# Substitutions in an antibody Fv against acyl-CoA-binding domain-containing protein 6

Target, acyl-CoA-binding domain-containing protein 6: MGLKEEFEEHAEKVNTLTELPSNEDLLILYGLYKQAKFGPVDTSRPGMFSMKERAKWDAWKAVEGKSSEEAMNDYITKVKQLLEVAASKAST

Starting Fv, each chain numbered sequentially: VH: EVQLLESGGGLVQPGGSLRLTCATSGFTLSRSNTSWVRQAPGKGLEWVSSYDRFYEDYYYADSVKGRFTISRDNSKSTLSLHMNSLRAEDSALYFCAKSSGKRKKGPQFTSWGQGTLVTVSS VL: DIQMTQSPSTLSASVGDRVTITCRASQSLSNLLAWYQQKPGKAPKLLIYTVSNLYSGVPSRFSGSGSGTEFTLTISSLQPDDFATYYCQHKRYGLSTFGQGTKVEIK

Computed backbone of the complex, before any changes:
Amino acid sequence: MGLKEEFEEHAEKVNTLTELPSNEDLLILYGLYKQAKFGPVDTSRPGMFSMKERAKWDAWKAVEGKSSEEAMNDYITKVKQLLEVAASKAST
Amino acid sequence: EVQLLESGGGLVQPGGSLRLTCATSGFTLSRSNTSWVRQAPGKGLEWVSSYDRFYEDYYYADSVKGRFTISRDNSKSTLSLHMNSLRAEDSALYFCAKSSGKRKKGPQFTSWGQGTLVTVSS
Amino acid sequence: DIQMTQSPSTLSASVGDRVTITCRASQSLSNLLAWYQQKPGKAPKLLIYTVSNLYSGVPSRFSGSGSGTEFTLTISSLQPDDFATYYCQHKRYGLSTFGQGTKVEIK
Repeated sequence: MGLKEEFEEHAEKVNTLTELPSNEDLLILYGLYKQAKFGPVDTSRPGMFSMKERAKWDAWKAVEGKSSEEAMNDYITKVKQLLEVAASKAST
Repeated sequence: EVQLLESGGGLVQPGGSLRLTCATSGFTLSRSNTSWVRQAPGKGLEWVSSYDRFYEDYYYADSVKGRFTISRDNSKSTLSLHMNSLRAEDSALYFCAKSSGKRKKGPQFTSWGQGTLVTVSS
Repeated sequence: DIQMTQSPSTLSASVGDRVTITCRASQSLSNLLAWYQQKPGKAPKLLIYTVSNLYSGVPSRFSGSGSGTEFTLTISSLQPDDFATYYCQHKRYGLSTFGQGTKVEIK
């Protein structure tokens, strides 16, 4: 299975989490996901009345230096960590 | 029971606008992946747009980017598709659909409305 | 972008026949592939998800297989209720793509 295929499968696996990750983890995943799919952010930072959209934009901007492959690998690693934590909680 | 009911279709001239509405029940809209899919008369299915609940982000087919906007009103349990700069090729039956959010279901469309017809004709 | 082509476009068959529909992609795909059945005037119904998993309530005569660029839907013994149009669908990067459809008709 290739890297792109593994990335896509893990991008869908996050939908199996019953508890949402922390806002910090969600933003990390979001930035890596957008960088992997679309490359560096190409829009202007949203205005101050769009605080959620600004946080998402900032998370994407923060990873703009990563290659698509690096972003995919980091994303997969982060999703695996979250799934492992969720599986550990379910077993108790 | 999950239900979706589309409305707002009609006849419109090229360059015009329409707002389609999908009334939903039997699930929590704010925590669900939802989509618009269209089908031109006698043609196949074409995905139009989606909301991804996990990233709270919106996706659009290249054919509609910049012209269509999907939105949600969670308090009224409605999904909307605002369509601008309509073209003849946008004429279709428009379905709203829900994806399952549970294990082993994946990203496929498990529940569909019956559709609302949009006709773009001069 | 991904092109998905179904073959055949139209298939004539008799009740009891084994029917195979192929979905071919322009690039290698993940397992996020599904099959839908649609009858005239009705919304599509999900048959198969993640290549080979039967959706709840779908008869066991339906099966799916494949990987990479080629996927198949098989109906082991065609029934009167199975005359319909069938679509494959794949999700990639948050985007969905449907095949053009295969119409299964009475011979």

All structures and changes in binding reported here are predictions, not measurements.

## CDR-H2 and the VL loops

Owing to VH Y55F and VL S28T/S30D/L32K, the predicted complex weakens greatly. In the incumbent, the best design so far, VH Tyr55 lies against target Leu29, Tyr30, Tyr33 and Tyr75, hydrogen-bonding to the last. Phenylalanine lacks the hydroxyl for that bond, but with four substitutions and no reliable pose, the cause is uncertain.

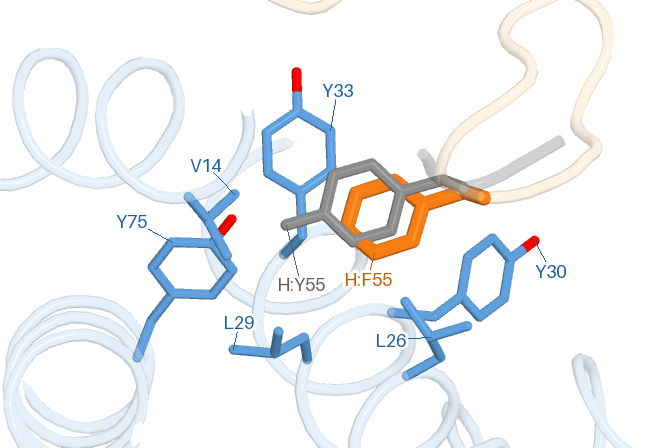
VH Y55F near target Tyr30, Tyr33 and Tyr75, with old side chains gray, new ones orange and target residues blue. Each close-up shows one of several predicted models, with close polar atoms joined by dashes; the text follows the consensus of the predictions, so the two can differ.

Carrying VH Y55W and VL L29V, the binder is expected to attach much less firmly. No dependable pose emerges. VL Leu29 only grazes target Glu5, so the likelier cause is tryptophan, which is bulkier than tyrosine and also lacks its hydroxyl.

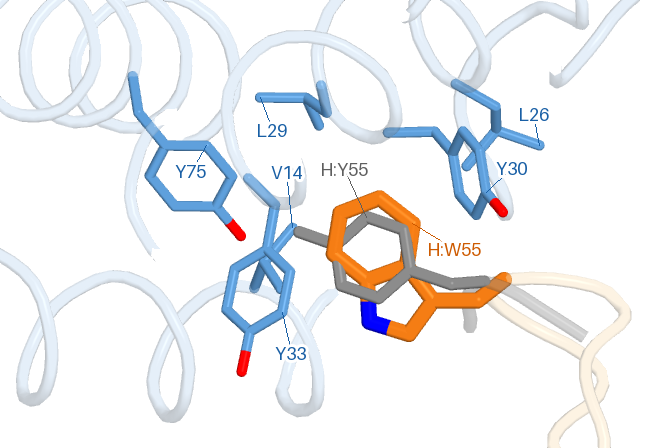
VH Y55W near target Leu29, Tyr33 and Tyr75.

Assessed with VH R31I/E56P/D57S and VL L29E, the binder falls far below the incumbent in predicted binding. Its placement is uncertain. The substitutions remove the salt-bridge partners of target Lys52 and Lys34, VH Glu56 and Asp57 respectively, and proline may also distort the loop.

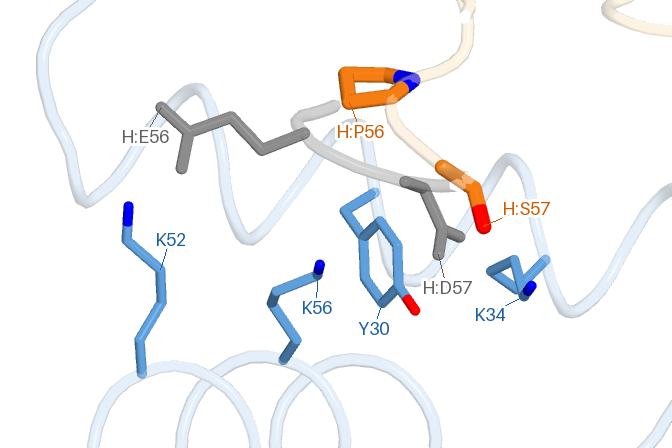
VH E56P/D57S laid onto the incumbent's pose, near target Lys34, Lys52 and Lys56.

By the model's reckoning, the VH D57E variant binds about as well as the incumbent. The longer acid keeps the salt bridge to target Lys34, adds one to Lys56 and hydrogen-bonds to Tyr30. It also approaches the like-charged target Glu53, and VL Gly94 loses a backbone hydrogen bond to target Tyr33, which may offset the gains. The starting design stays.

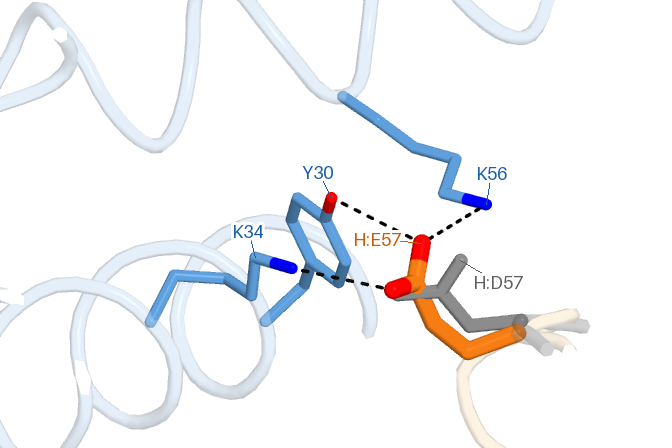
VH D57E near target Tyr30, Lys34 and Lys56.

Owing to VH Q108S and VL L32Y/K91R/L95A, the modelled complex weakens. Of the replaced residues, only VL Leu32 and Lys91 make steady contacts: both meet target Glu12, the lysine through a salt bridge. Larger side chains might crowd this spot, but no trustworthy pose is available to show it.

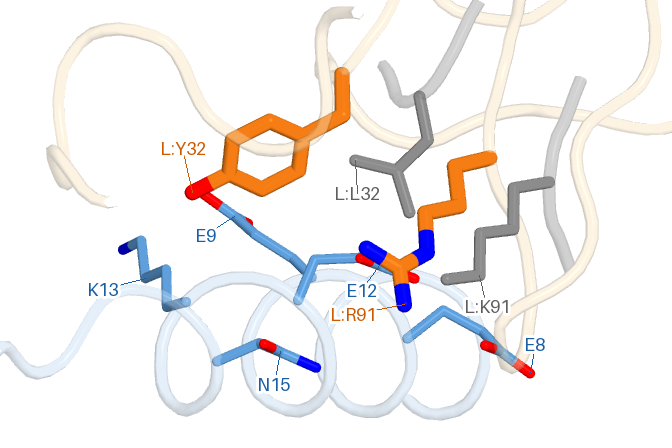
VL L32Y/K91R near target Glu8, Glu9 and Glu12.

## VH positions 53 and 54

Carrying VH F54I, the binder is predicted to attach more firmly. Phenylalanine rests on target Val14, Leu20, Pro21, Leu26 and Leu29, whereas isoleucine covers Val14, Asn15 and Leu26. VH Asn33 and Arg53 gain hydrogen bonds to target Asn15, and VH Arg31 settles against target Leu20. The smaller side chain appears to let its neighbours engage, outweighing some contacts lost elsewhere. This candidate becomes the incumbent.

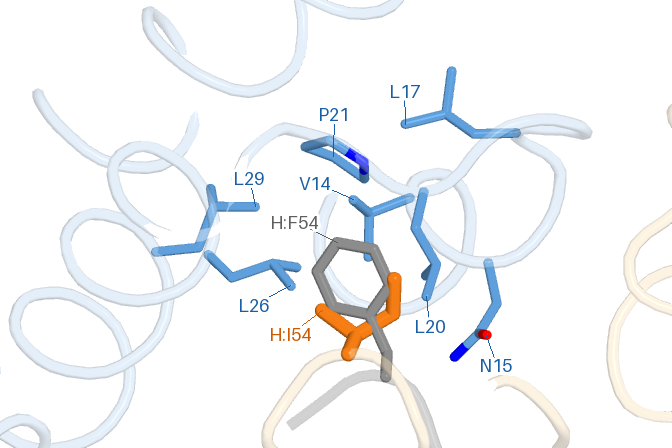
VH F54I near target Val14, Asn15, Leu20 and Leu26.

Assessed with VH R53M, the binder underperforms the incumbent in the prediction. Arginine hydrogen-bonds to the target's Asn15 side chain and the backbone of Asn15 and Leu17, while resting on Leu20. Methionine cannot donate these bonds and only brushes Leu20. VH Asn33 and Ile54 also lose hold of target Asn15, suggesting that arginine supports the whole cluster.

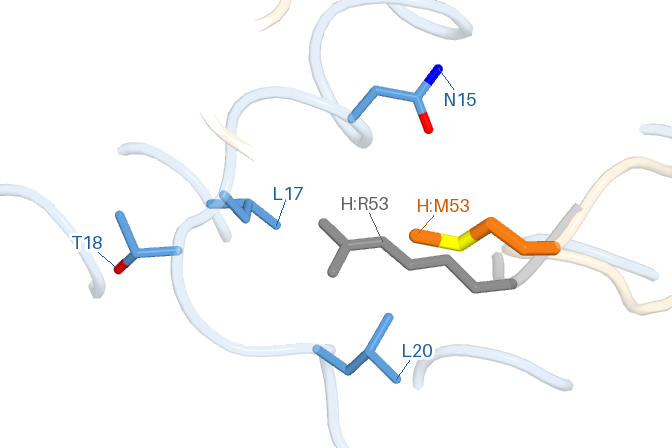
VH R53M near target Asn15, Leu17 and Leu20.

By the model's reckoning, the VH R53Y/G106H variant is a weaker binder than the incumbent. Tyrosine merely skims target Asn15 and Leu20, and histidine finds no lasting partner. The same neighbouring contacts disappear as with methionine, again implicating the loss of arginine.

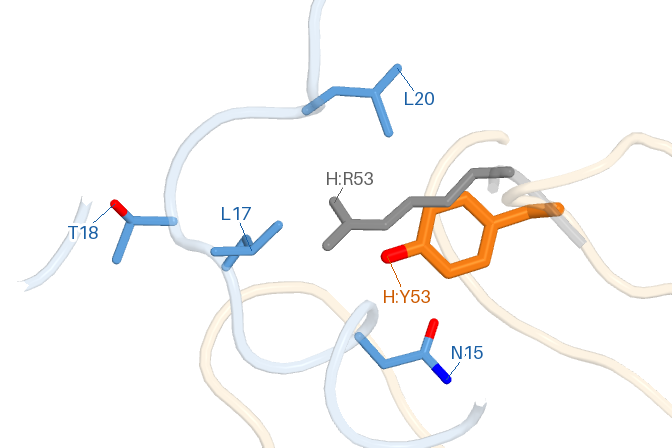
VH R53Y near target Asn15, Leu17 and Leu20.

## CDR-H3 and CDR-L3

Owing to VH G101P and VL Y93Q, the predicted complex strengthens. Glutamine keeps tyrosine's hydrogen bond to target Glu8, gives up packing against Lys37 and adds a backbone hydrogen bond to Glu12. Proline, like glycine, makes only glancing contact but may stiffen CDR-H3. VH Asp52 gains a hydrogen bond to target Asn15. The two substitutions' contributions cannot be separated, and both are carried forward.

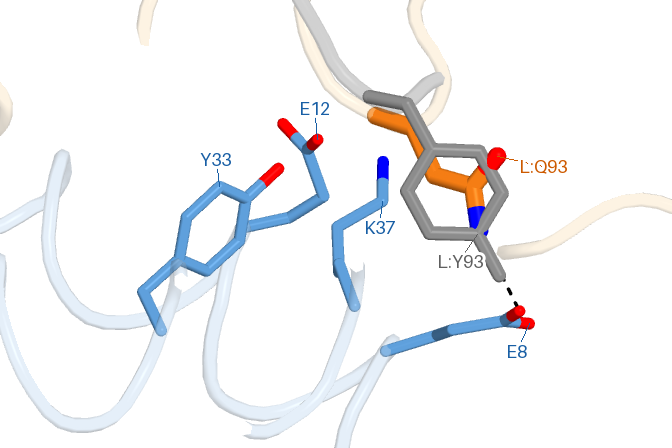
VL Y93Q near target Glu8, Glu12 and Lys37.

Carrying VH R103L/K104G, the binder is expected to attach more firmly. Arginine rests only on target Ala90, and lysine has no steady partner. Leucine instead nestles against target Leu17, Ala86 and Ala87, a nonpolar patch that suits it. Both new residues form backbone hydrogen bonds with target Thr16, and VH Pro101 now presses on target Thr18. The loop seems to seat more closely, and the pair is retained.

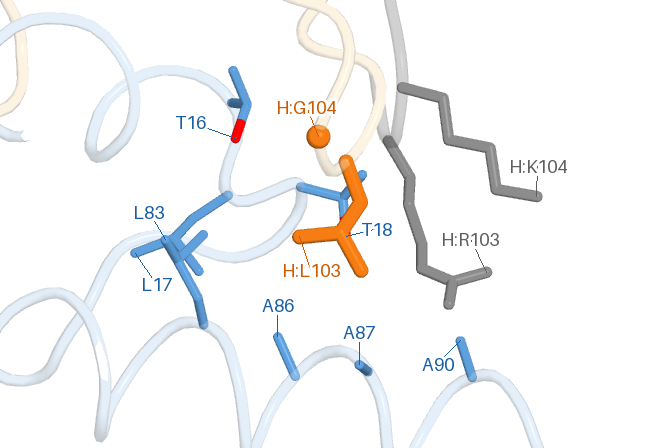
VH R103L/K104G near target Thr16, Leu17, Ala86 and Ala87.

## Across the VH and VL loops

Assessed with VH T34M, the binder is predicted to perform like the incumbent. Neither residue makes sustained contact with the target, and threonine stays.

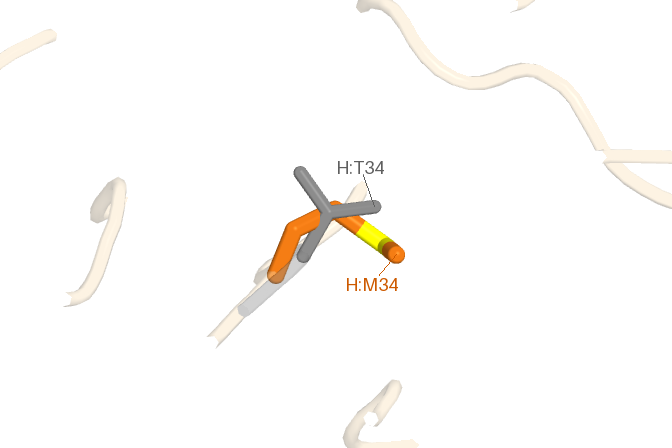
VH T34M, with no target residue close enough to draw.

By the model's reckoning, the VH I54L/P101R variant is a far weaker binder than the incumbent. Leucine only grazes target Val14, Leu26 and Tyr30, and arginine loses proline's packing against target Thr16, Leu17 and Thr18. The pose shifts, and VH Asn33 and Asp52 lose their hydrogen bonds to target Asn15. Either substitution could be responsible.

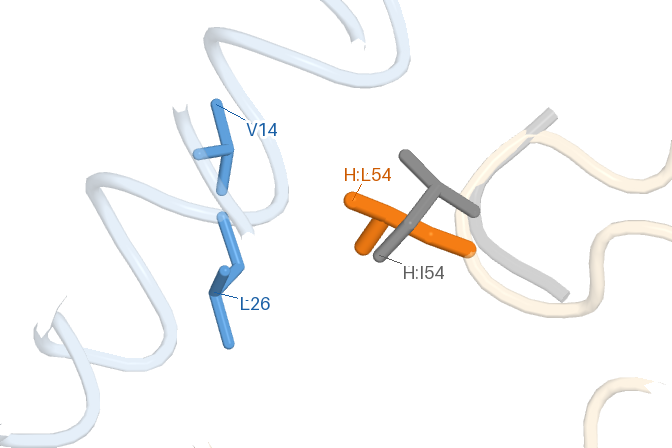
VH I54L near target Val14 and Leu26, with the incumbent laid onto the new pose.

Owing to VH D52G/I54T/E56T and VL R92Y, the modelled complex weakens sharply. No reliable pose results. Each replaced residue has a role: VH Asp52 bonds to target Asn15, VH Ile54 covers a largely nonpolar patch, and VH Glu56 and VL Arg92 form salt bridges with target Lys52 and Glu8, respectively. The losses may compound.

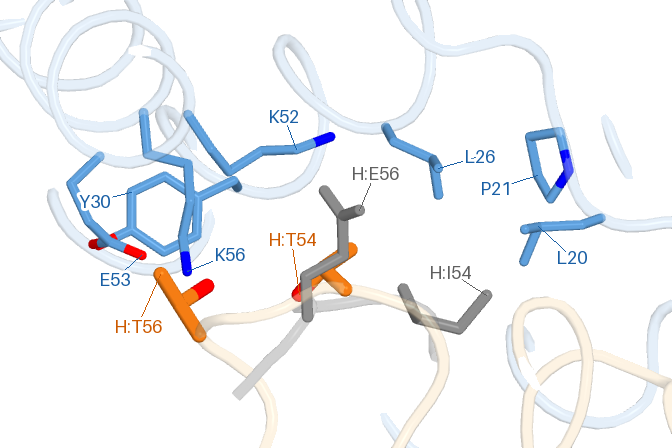
VH I54T/E56T laid onto the incumbent's pose, near target Leu26, Lys52 and Lys56.

Carrying VH I54S/L103Y/G106F and VL S30K, the binder is predicted to attach much less firmly. Serine offers little surface to target Val14 and Leu26, and the aromatic rings may crowd CDR-H3 near target Thr16 and Leu17. Without a dependable pose, both explanations are tentative.

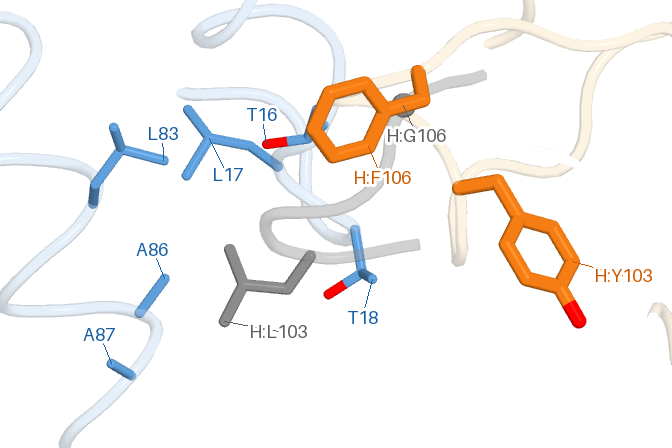
VH L103Y/G106F laid onto the incumbent's pose, near target Thr16, Leu17, Ala86 and Ala87.

Assessed with VL V51T, the binder roughly matches the incumbent in predicted binding. Neither side chain engages the target, and VH Pro107 loses contact with target Asn15 at no evident cost. Valine stays.

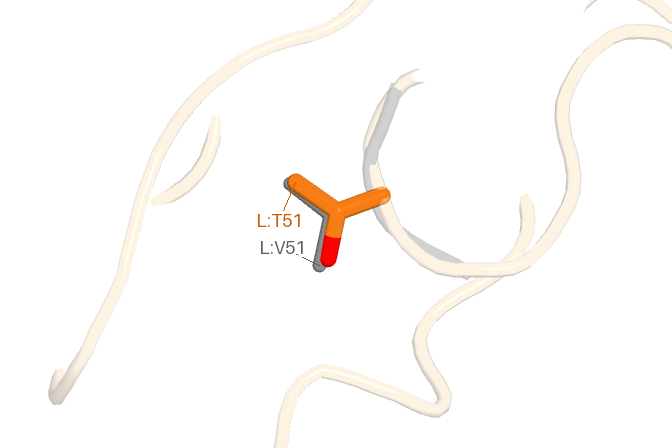
VL V51T, with no target residue close enough to draw.

By the model's reckoning, the VH D57E and VL N31K/L32F/Q93F variant is a stronger binder than the incumbent. VL Gln93 by now makes only faint contact, whereas phenylalanine packs against target Phe7, Glu8, Ala11, Tyr33 and Lys37. VL Phe32 extends leucine's contact with target Glu12 to Lys13 and Thr16, while VL Lys31 just brushes target Glu9. VH Glu57 bonds to target Tyr30 and restores the Lys34 salt bridge that aspartate has since lost, and VL Lys91 regains its bridge to target Glu12. D57E alone is neutral in the starting design, so the rings may matter more, though neither is tested alone. All four substitutions are kept.

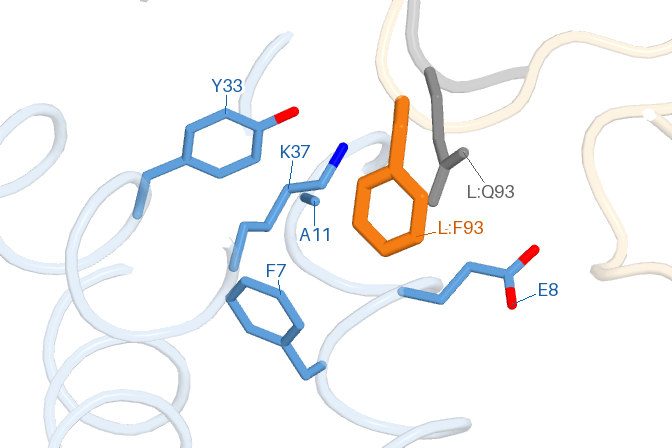
VL Q93F near target Phe7, Glu8, Ala11, Tyr33 and Lys37.

## What the predictions favor

This last candidate is the best overall, with a confidently modelled interface and much stronger predicted binding than the start. It carries VH F54I/D57E/G101P/R103L/K104G and VL N31K/L32F/Y93F.

Final Fv: VH: EVQLLESGGGLVQPGGSLRLTCATSGFTLSRSNTSWVRQAPGKGLEWVSSYDRIYEEYYYADSVKGRFTISRDNSKSTLSLHMNSLRAEDSALYFCAKSSPKLGKGPQFTSWGQGTLVTVSS VL: DIQMTQSPSTLSASVGDRVTITCRASQSLSKFLAWYQQKPGKAPKLLIYTVSNLYSGVPSRFSGSGSGTEFTLTISSLQPDDFATYYCQHKRFGLSTFGQGTKVEIK

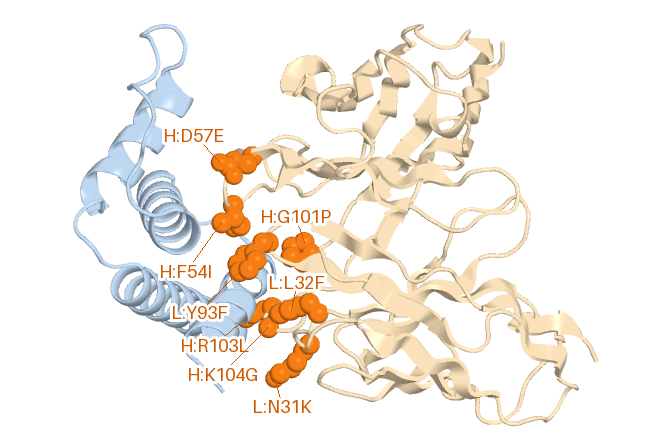
The final complex, with the target pale blue, the binder pale orange and side chains that differ from the start as orange spheres.

The predictions favor hydrogen-bonding partners around target Asn15, supplied by VH Asn33, Asp52 and Arg53, with a compact isoleucine beside them at VH 54. These arginine and isoleucine preferences have the firmest support, since single substitutions test them. Evidence from combined substitutions favors tyrosine at VH 55, bonding to target Tyr75, and a CDR-H3 with Pro101, Leu103 and Gly104 lying along target Thr16 to Thr18, the leucine also reaching Ala86 and Ala87.

The best model also places acids at VH 56 and 57 opposite target Lys52 and Lys34, and basic residues at VL 91 and 92 opposite target Glu12 and Glu8. Phenylalanines at VL 32 and 93 add broad packing along the same target helix.

The changes to avoid are replacing VH Arg53 and, less certainly, losing the VH Tyr55 hydroxyl, putting small polar residues at VH 54 or removing several charge pairs together. Substitutions at the noncontacting VH 34 and VL 51 offer no predicted gain.